Minibinder design against a Methanobacteriaceae DUF1232 protein

The target was a DUF1232 domain-containing protein from Methanobacteriaceae.

Target sequence: MEVDFKDYYDTLVNNLNCFEGEYDSFIDYGPSLYKLLCDCLNSKQLSSGLRLNISAAIAYYVVPMDIIPEQVFGPYGYIDDIYISVYVLRKVVNQYGYDFLQDLWTDDESIEDVLNTCFEESVKILQDQVDDILSYVGLID

Starting binder sequence: SDEEREEVKKELEKLIELAEKLGFTVIASVMKITFPDADDFSEKEARQFKRIIERVLERILAQ

The predicted pose of the binder on its target:
Amino acid sequence: MEVDFKDYYDTLVNNLNCFEGEYDSFIDYGPSLYKLLCDCLNSKQLSSGLRLNISAAIAYYVVPMDIIPEQVFGPYGYIDDIYISVYVLRKVVNQYGYDFLQDLWTDDESIEDVLNTCFEESVKILQDQVDDILSYVGLID
Amino acid sequence: SDEEREEVKKELEKLIELAEKLGFTVIASVMKITFPDADDFSEKEARQFKRIIERVLERILAQ
């Protein structure tokens, strides 16, 4: 059984495309990181603990779109999602290496560089809120 | 423990039923894929999964 996330991926892309204004460029990785999380889960190679972490990250992206479809956050609403994604994807890297993610990543960019950039930029904005965010999604106590 | 795994299974079934009833098919699918066999989780992992389920349920029920 595979999860079909295409419609929510398209929603995330369209939300950025329709935004009239400027935002930090790393936010453009939001939809692609969502896709990577889904591809990881669908690969069926992950340990149980990593599946739990990936599922929490996917749920955080998806629940707002399921519950409040008319209230779509602008690009800045992706910052939490991006941080959570990088947090769990780094755990995937620790167990399976960057090559595992690189094979799933459809762009020529180094996934290591993407994860490092997204981590650095999201932490710069979120600062002391990162633990509260992880606790809110259930990844830490 | 087997009691904690059974509790997680019960909460997962509740979440899946609620999500399907409300039309949240992606959330339901994610939970089904995540939890194909409750026996795969250690006690620590079962506690974490229960916490994740509870956070998702709280967000759904807050409507």
């Amino acid at each position: 059984m595979e999860v079909d996330f295409k419609d929510y991926y398209d929603t995330l892309v369209n939300n950025l495309n329709c935004f009239e204004g400027e935002y930090d460029s790393f936010i453009d990785y939001g939809p692609s990181l969502y896709k990577l999380l889904c591809d990881c889960l669908n690969s069926k190679q992950l340990s149980s603990g990593l599946r739990l972490n990936i599922s929490a990250a996917i749920a955080y992206y998806v629940v707002p779109m399921d519950i409040i479809p008319e209230q779509v956050f602008g690009p800045y609403g992706y910052i939490d999602d991006i941080y959570i994604s990088v947090y769990v994807l780094r755990k995937v890297v620790n167990q399976y290496g960057y090559d595992f993610l690189q094979d799933l990543w459809t762009d020529d960019e180094s996934i290591e560089d993407v994860l490092n950039t997204c981590f650095e930029e999201s932490v710069k904005i979120l600062q002391d809120q990162v633990d509260d965010i992880l606790s809110y999604v259930g990844l830490i106590d | 423990s087997d009691e904690e795994r059974e509790e997680v299974k019960k909460e997962l079934e509740k979440l899946i039923e609620l999500a399907e009833k409300l039309g949240f098919t992606v959330i339901a699918s994610v939970m089904k894929i995540t939890f194909p066999d409750a026996d795969d989780f250690s006690e620590k992992e079962a506690r974490q999964f229960k916490r994740i389920i509870e956070r998702v349920l709280e967000r759904i029920l807050a409507q």

All structures and binding effects here are model predictions, and experiments might show something different.

The first variant, Phe49→Lys, replaced a ring on the binder's third helix that rested against target Leu52. The calculation disfavored it, and the starting design was kept. No reliable bound structure emerged, probably because a charged side chain was a poor partner for leucine.

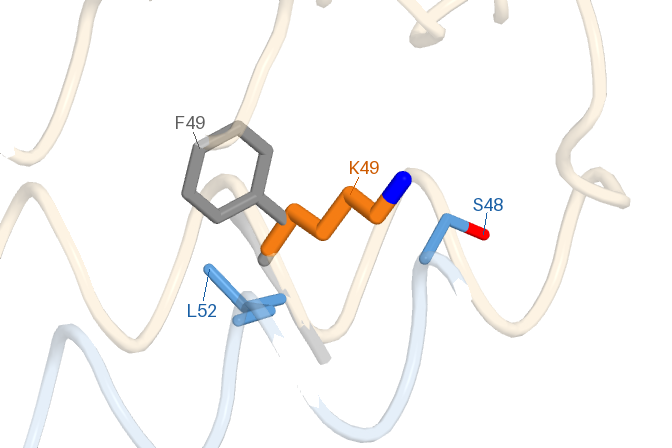
Phe49→Lys near target Ser48 and Leu52, with the old side chain gray, the new one orange and target residues blue. Each close-up shows one of several predicted models, with close polar atoms joined by dashes; the discussion ignores those that don't recur across predictions.

Ile27→Lys + Val30→Trp + Ile60→Trp changed three aliphatic residues. Ile27 had touched target Val62 and Val63, Val30 had sat among target Phe5, Leu41, Ser55 and Ile58, and Ile60 had grazed target Ile67. The set was predicted to diminish binding and was dropped. The binder could not be placed with confidence. Buried charge at position 27 or crowding at 30 could have been responsible.

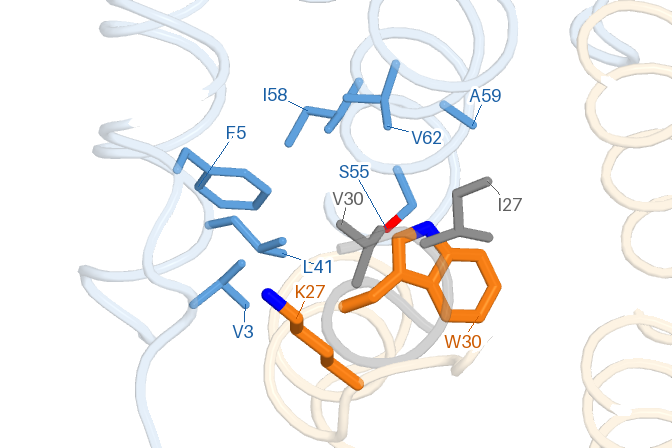
Val30→Trp and Ile27→Lys, overlaid on the earlier design's pose, near target Phe5, Leu41, Ile58 and Val62.

Val26→Phe enlarged a second-helix residue that lay against target Phe5 and Val62. Predicted binding was about the same, so valine stayed. The ring reached target Val3, Tyr8, Ile58 and Val62, but binder Ser29 lost target Val3 and binder Thr34 lost its hydrogen bond to target Ser55, perhaps cancelling any gain.

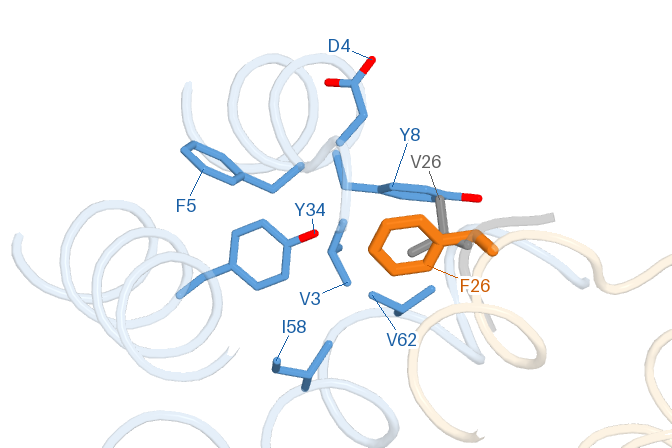
Val26→Phe among target Val3, Phe5, Tyr8, Ile58 and Val62.

Glu45→Ile replaced a third-helix residue that hydrogen-bonded to target Ser48. This variant was disfavored by the calculation and set aside. Its binding mode was uncertain, but an isoleucine side chain cannot form that bond, which may have mattered.

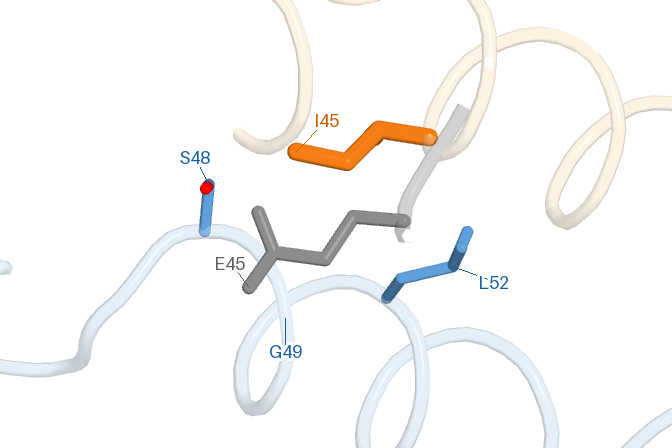
Glu45→Ile beside target Ser48, Gly49 and Leu52.

Next came Ile33→Trp + Thr34→Gln + Arg59→Phe. Ile33 had contacted target Met1, Val3 and Leu41, Thr34 had bonded to target Ser55, and Arg59 had lain along target Tyr60, Val63 and Tyr136. The combination was predicted to diminish binding and was not kept. It gave no dependable complex, possibly because the larger residues at 33 and 34 did not fit.

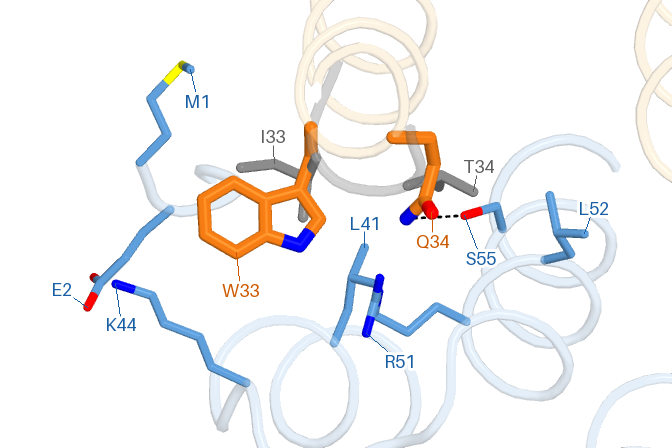
Ile33→Trp and Thr34→Gln near target Met1, Leu41, Arg51 and Ser55.

Ile27→Tyr put a ring where the second helix met target Val62 and Val63. The calculation showed no clear preference, and isoleucine remained. Tyr27 touched target Ala59 and Val62, while binder Val26 lost target Val62 and binder Thr34 lost its hydrogen bond, which suggested an even trade.

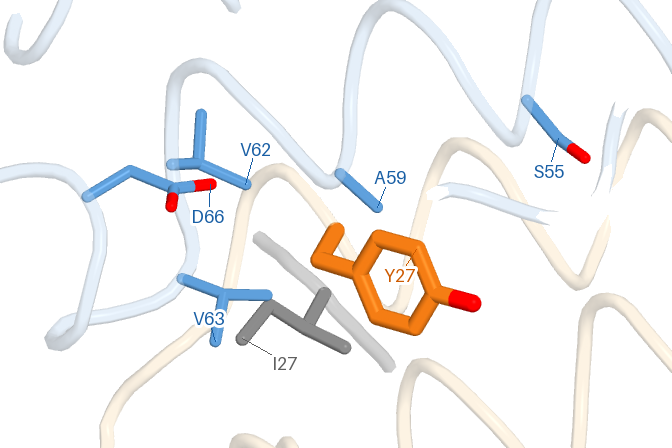
Ile27→Tyr near target Ala59, Val62 and Val63.

Ser29→Lys + Met31→Phe + Thr34→Val altered the second helix, where Ser29 had touched target Val3, Met31 had lacked a stable partner, and Thr34 had bonded to target Ser55. The calculation strongly favored this variant, which became the best design so far. Lys29 formed a salt bridge with target Glu2 and met target Asp4 and Phe5, Phe31 covered target Ser55 and Ala59, and Val34 made only light contact. Binder Phe24 and Ile27 also gained target Val63 and Ala59, respectively. A broader nonpolar face and the charge pair plausibly helped, though no mutation could be credited alone.

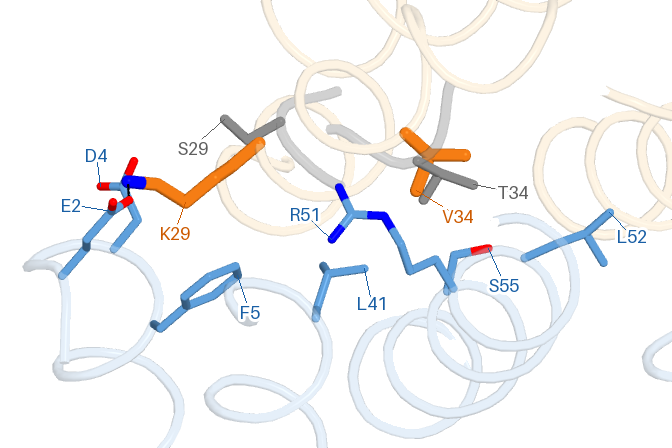
Thr34→Val and Ser29→Lys near target Glu2, Asp4, Phe5, Arg51 and Ser55.

Val26→His + Ile27→Phe + Arg59→Glu followed. Val26 had touched target Phe5, Tyr8 and Val62, and Ile27 had touched target Ala59, Val62 and Val63. Arg59 had bonded to the backbone of target Val63 and rested on target Tyr136. This set was predicted to diminish binding sharply and was discarded. All three new residues made hydrogen bonds: His26 to target Tyr8 and Asp66, the Phe27 backbone to target Asp66, and Glu59 to target Tyr136. These may not have repaid the cost of placing histidine in a largely nonpolar site and losing the binder's Arg59 bond and Lys29 salt bridge.

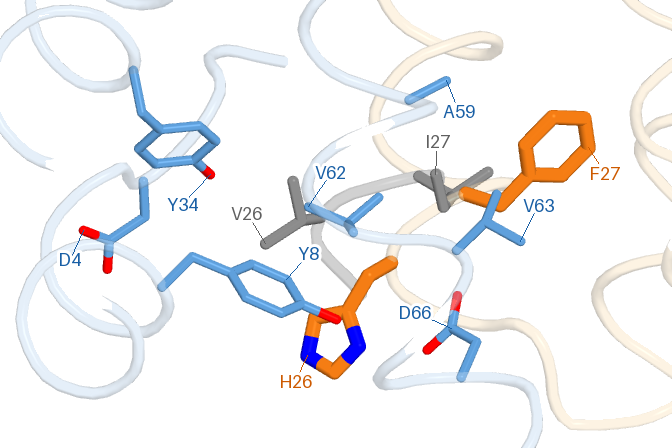
Val26→His and Ile27→Phe near target Tyr8, Ala59, Val62, Val63 and Asp66.

Phe41→Asn replaced a binder loop residue that lay on target Ser48 and Leu52. Predicted binding hardly moved, and the mutation was not adopted. Asn41 had no lasting contact with the target, while binder Gln48 gained a hydrogen bond to target Asn53. Either the ring contributed little or the new bond offset its loss.

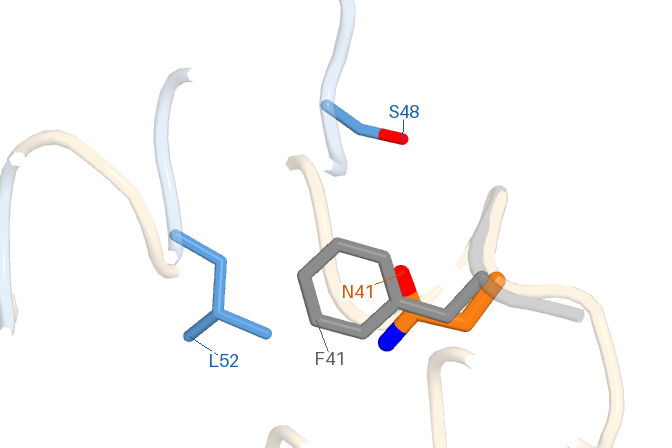
Phe41→Asn beside target Ser48 and Leu52.

Ile33→Thr + Asp37→Leu + Arg51→Lys spanned the second and third helices. Ile33 had touched target Phe5 and Leu41, Asp37 had formed a salt bridge with target Arg51, and the binder's own Arg51 had paired with target Asp141. The variant was heavily disfavored by the calculation and dropped. Thr33 reached only target Met1, Leu37 lay on target Ser48 and Arg51, and Lys51 bonded to the backbone of target Ser135. Losing both salt bridges along with nonpolar packing was a likely cause.

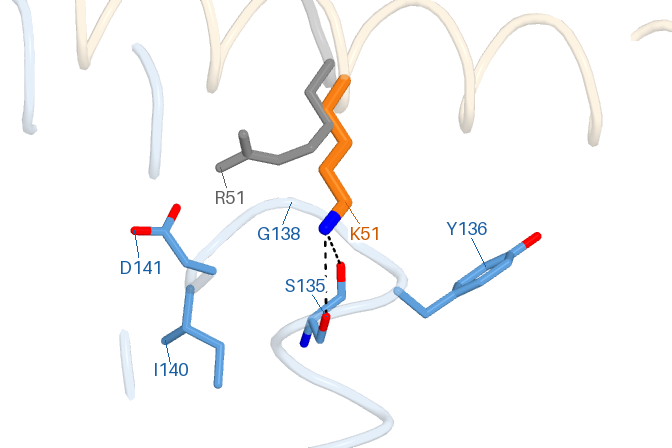
Binder Arg51→Lys near target Ser135, Gly138 and Asp141.

Phe41→Leu returned to the loop ring that rested on target Ser48 and Leu52. It was predicted to boost binding and became part of the best design so far. Leucine kept both contacts, and binder Asp37 and Gln48 gained hydrogen bonds to target Ser48 and Asn53, respectively, although binder Lys29 lost its salt bridge. A smaller nonpolar residue may have let its neighbors settle while preserving the packing that asparagine gave up.

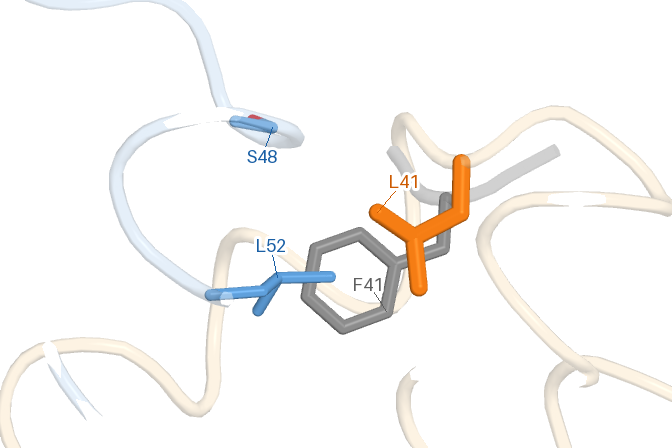
Phe41→Leu beside target Ser48 and Leu52.

In Ile33→Tyr + Val34→His + Leu41→Thr, the isoleucine had touched target Met1, Glu2, Val3 and Leu41, the valine target Arg51 and Ser55, and the leucine target Ser48 and Leu52. The calculation strongly disfavored the set, so it was not kept. No trustworthy bound structure was found. Added bulk at 33 and 34, or greater polarity at all three sites, could have spoiled the fit.

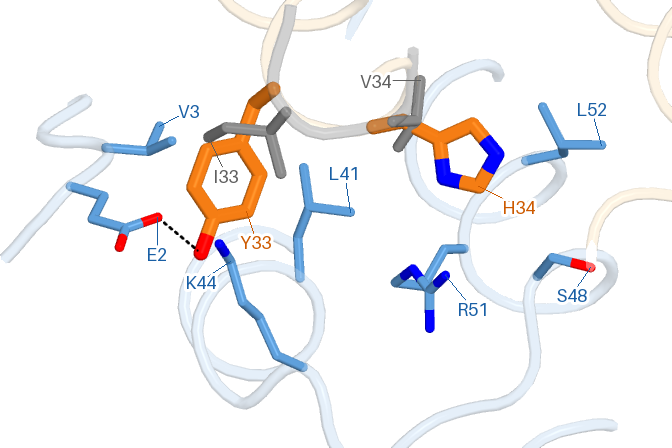
Ile33→Tyr and Val34→His near target Glu2, Val3, Leu41 and Arg51.

Val26→Phe + Ile33→Leu + Arg59→Ala came next. Val26 had touched target Val62, Ile33 had met the target's N-terminus and Leu41, and Arg59 had lain along target Val63, Pro64 and Tyr136. The variant was predicted to diminish binding greatly and was rejected. Phe26 spread over target Val3, Phe5, Tyr34, Ile58 and Val62, and Leu33 kept target Val3 and Leu41, but Ala59 touched only target Met65. Losing the arginine's reach and its bond to the target backbone was one plausible explanation.

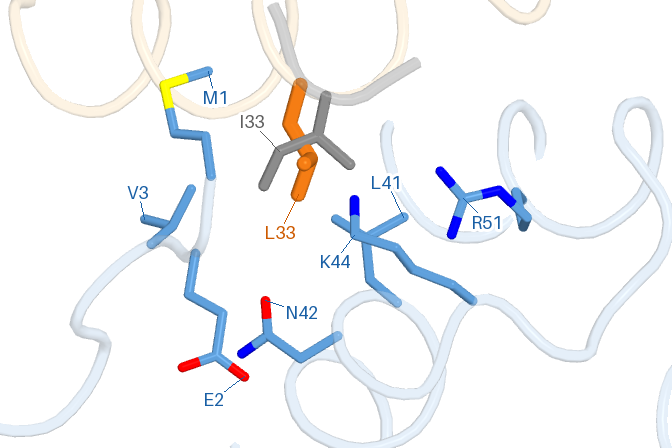
Ile33→Leu near target Met1, Val3, Leu41 and Arg51.

Arg51→Lys + Ile60→Phe + Ala62→Tyr changed the third helix, where these residues had paired with target Asp141, touched target Val63 and brushed target Asp66, respectively. It was disfavored by the calculation and set aside. Lys51 met target Gly138 and bonded to the backbone of target Ile140, Phe60 stayed on target Val63, and Tyr62 found no regular partner. The rings apparently added nothing to make up for the lost salt bridge.

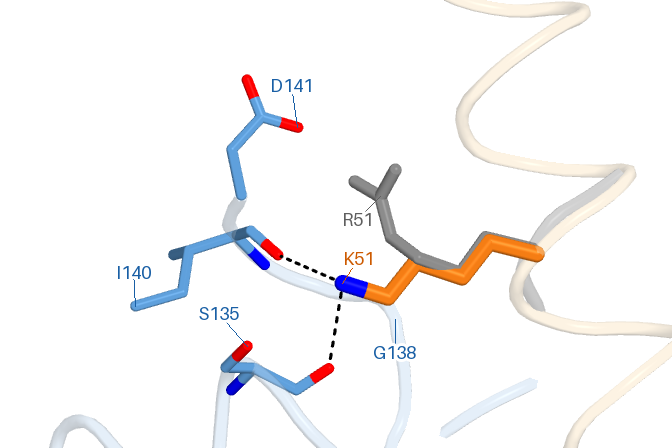
Binder Arg51→Lys near target Gly138, Ile140 and Asp141.

Ile33→Leu was then tried alone. The isoleucine had contacted target Met1, Glu2, Val3 and Leu41, and its backbone had bonded to target Arg51. Predicted binding was essentially unchanged, and isoleucine stayed. Leucine retained only target Val3 and Leu41, suggesting that these nonpolar contacts were the ones that counted.

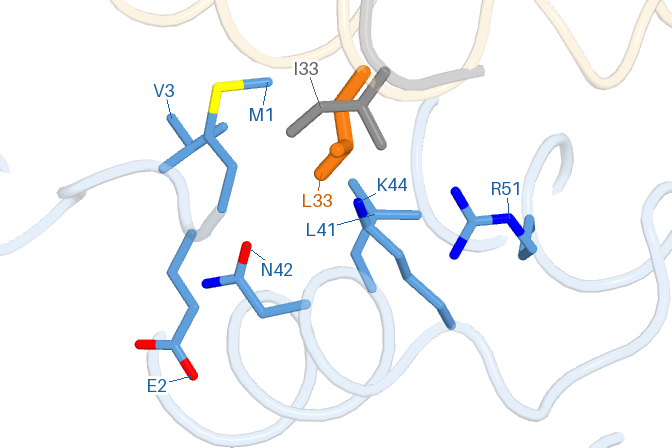
Ile33→Leu among target Met1, Glu2, Val3 and Leu41.

Val26→Phe + Ile33→Leu + Asp37→Gly lay wholly in the second helix. Val26 had touched target Val62, Ile33 the target's N-terminus and Leu41, and Asp37 had bonded to target Ser48 and Arg51. The calculation disfavored this variant by a wide margin, and it was dropped. Phe26 reached target Val3, Tyr34, Ile58 and Val62 and Leu33 kept target Leu41, but Gly37 only grazed target Ser48, and binder Val30 lost target Leu41 and Ile58. Glycine removed a salt bridge and may have loosened the helix. However, Phe26 with Leu33 had now appeared in two strongly disfavored variants, so that pairing could also have been at fault.

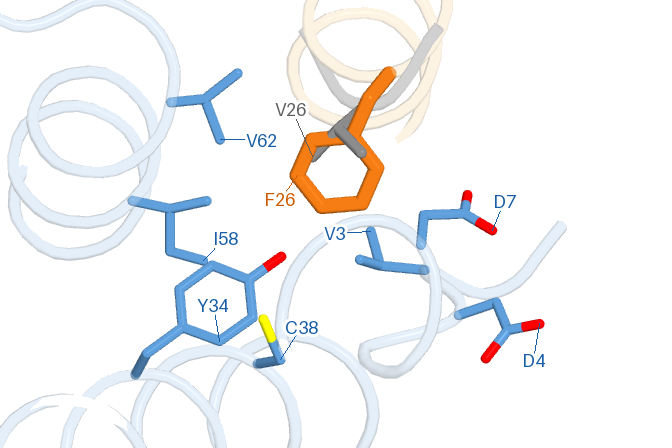
Val26→Phe near target Val3, Tyr34, Ile58 and Val62.

The best design overall carried Ser29→Lys + Met31→Phe + Thr34→Val + Phe41→Leu. The calculation strongly favored it over the start and modelled its interface with confidence.

Final binder sequence: SDEEREEVKKELEKLIELAEKLGFTVIAKVFKIVFPDADDLSEKEARQFKRIIERVLERILAQ

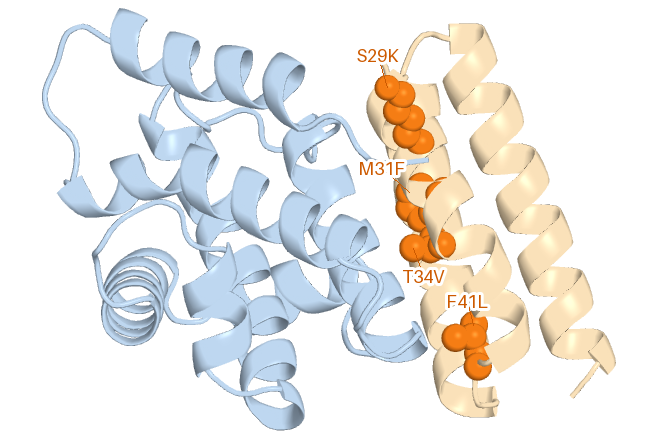
The final complex, with the target pale blue, the binder pale orange and the side chains that differ from the start as orange spheres.

For this target, the predictions favored a nonpolar face on the binder's second helix. Aliphatic residues of modest size at 26, 27, 30, 33 and 34, with phenylalanine at 31, covered target Val3, Leu41 and the stretch from Ser55 to Val63. Binder Leu41 and Phe49 supplied nonpolar partners for target Leu52. Around these, the favored designs kept binder Asp37 paired with target Arg51, binder Arg51 with target Asp141, and binder Arg59 bonded to the backbone of target Val63, although these three were only ever mutated alongside others.

A single ring at 26 or 27, or leucine at 33, brought no predicted gain. The calculation argued against lysine at 49 and isoleucine at 45. With less certainty about the individual culprits, it also disfavored sets that put bulky residues at 30, 33 or 34, made the nonpolar face more polar, or removed the charged contacts at 37, 51 and 59.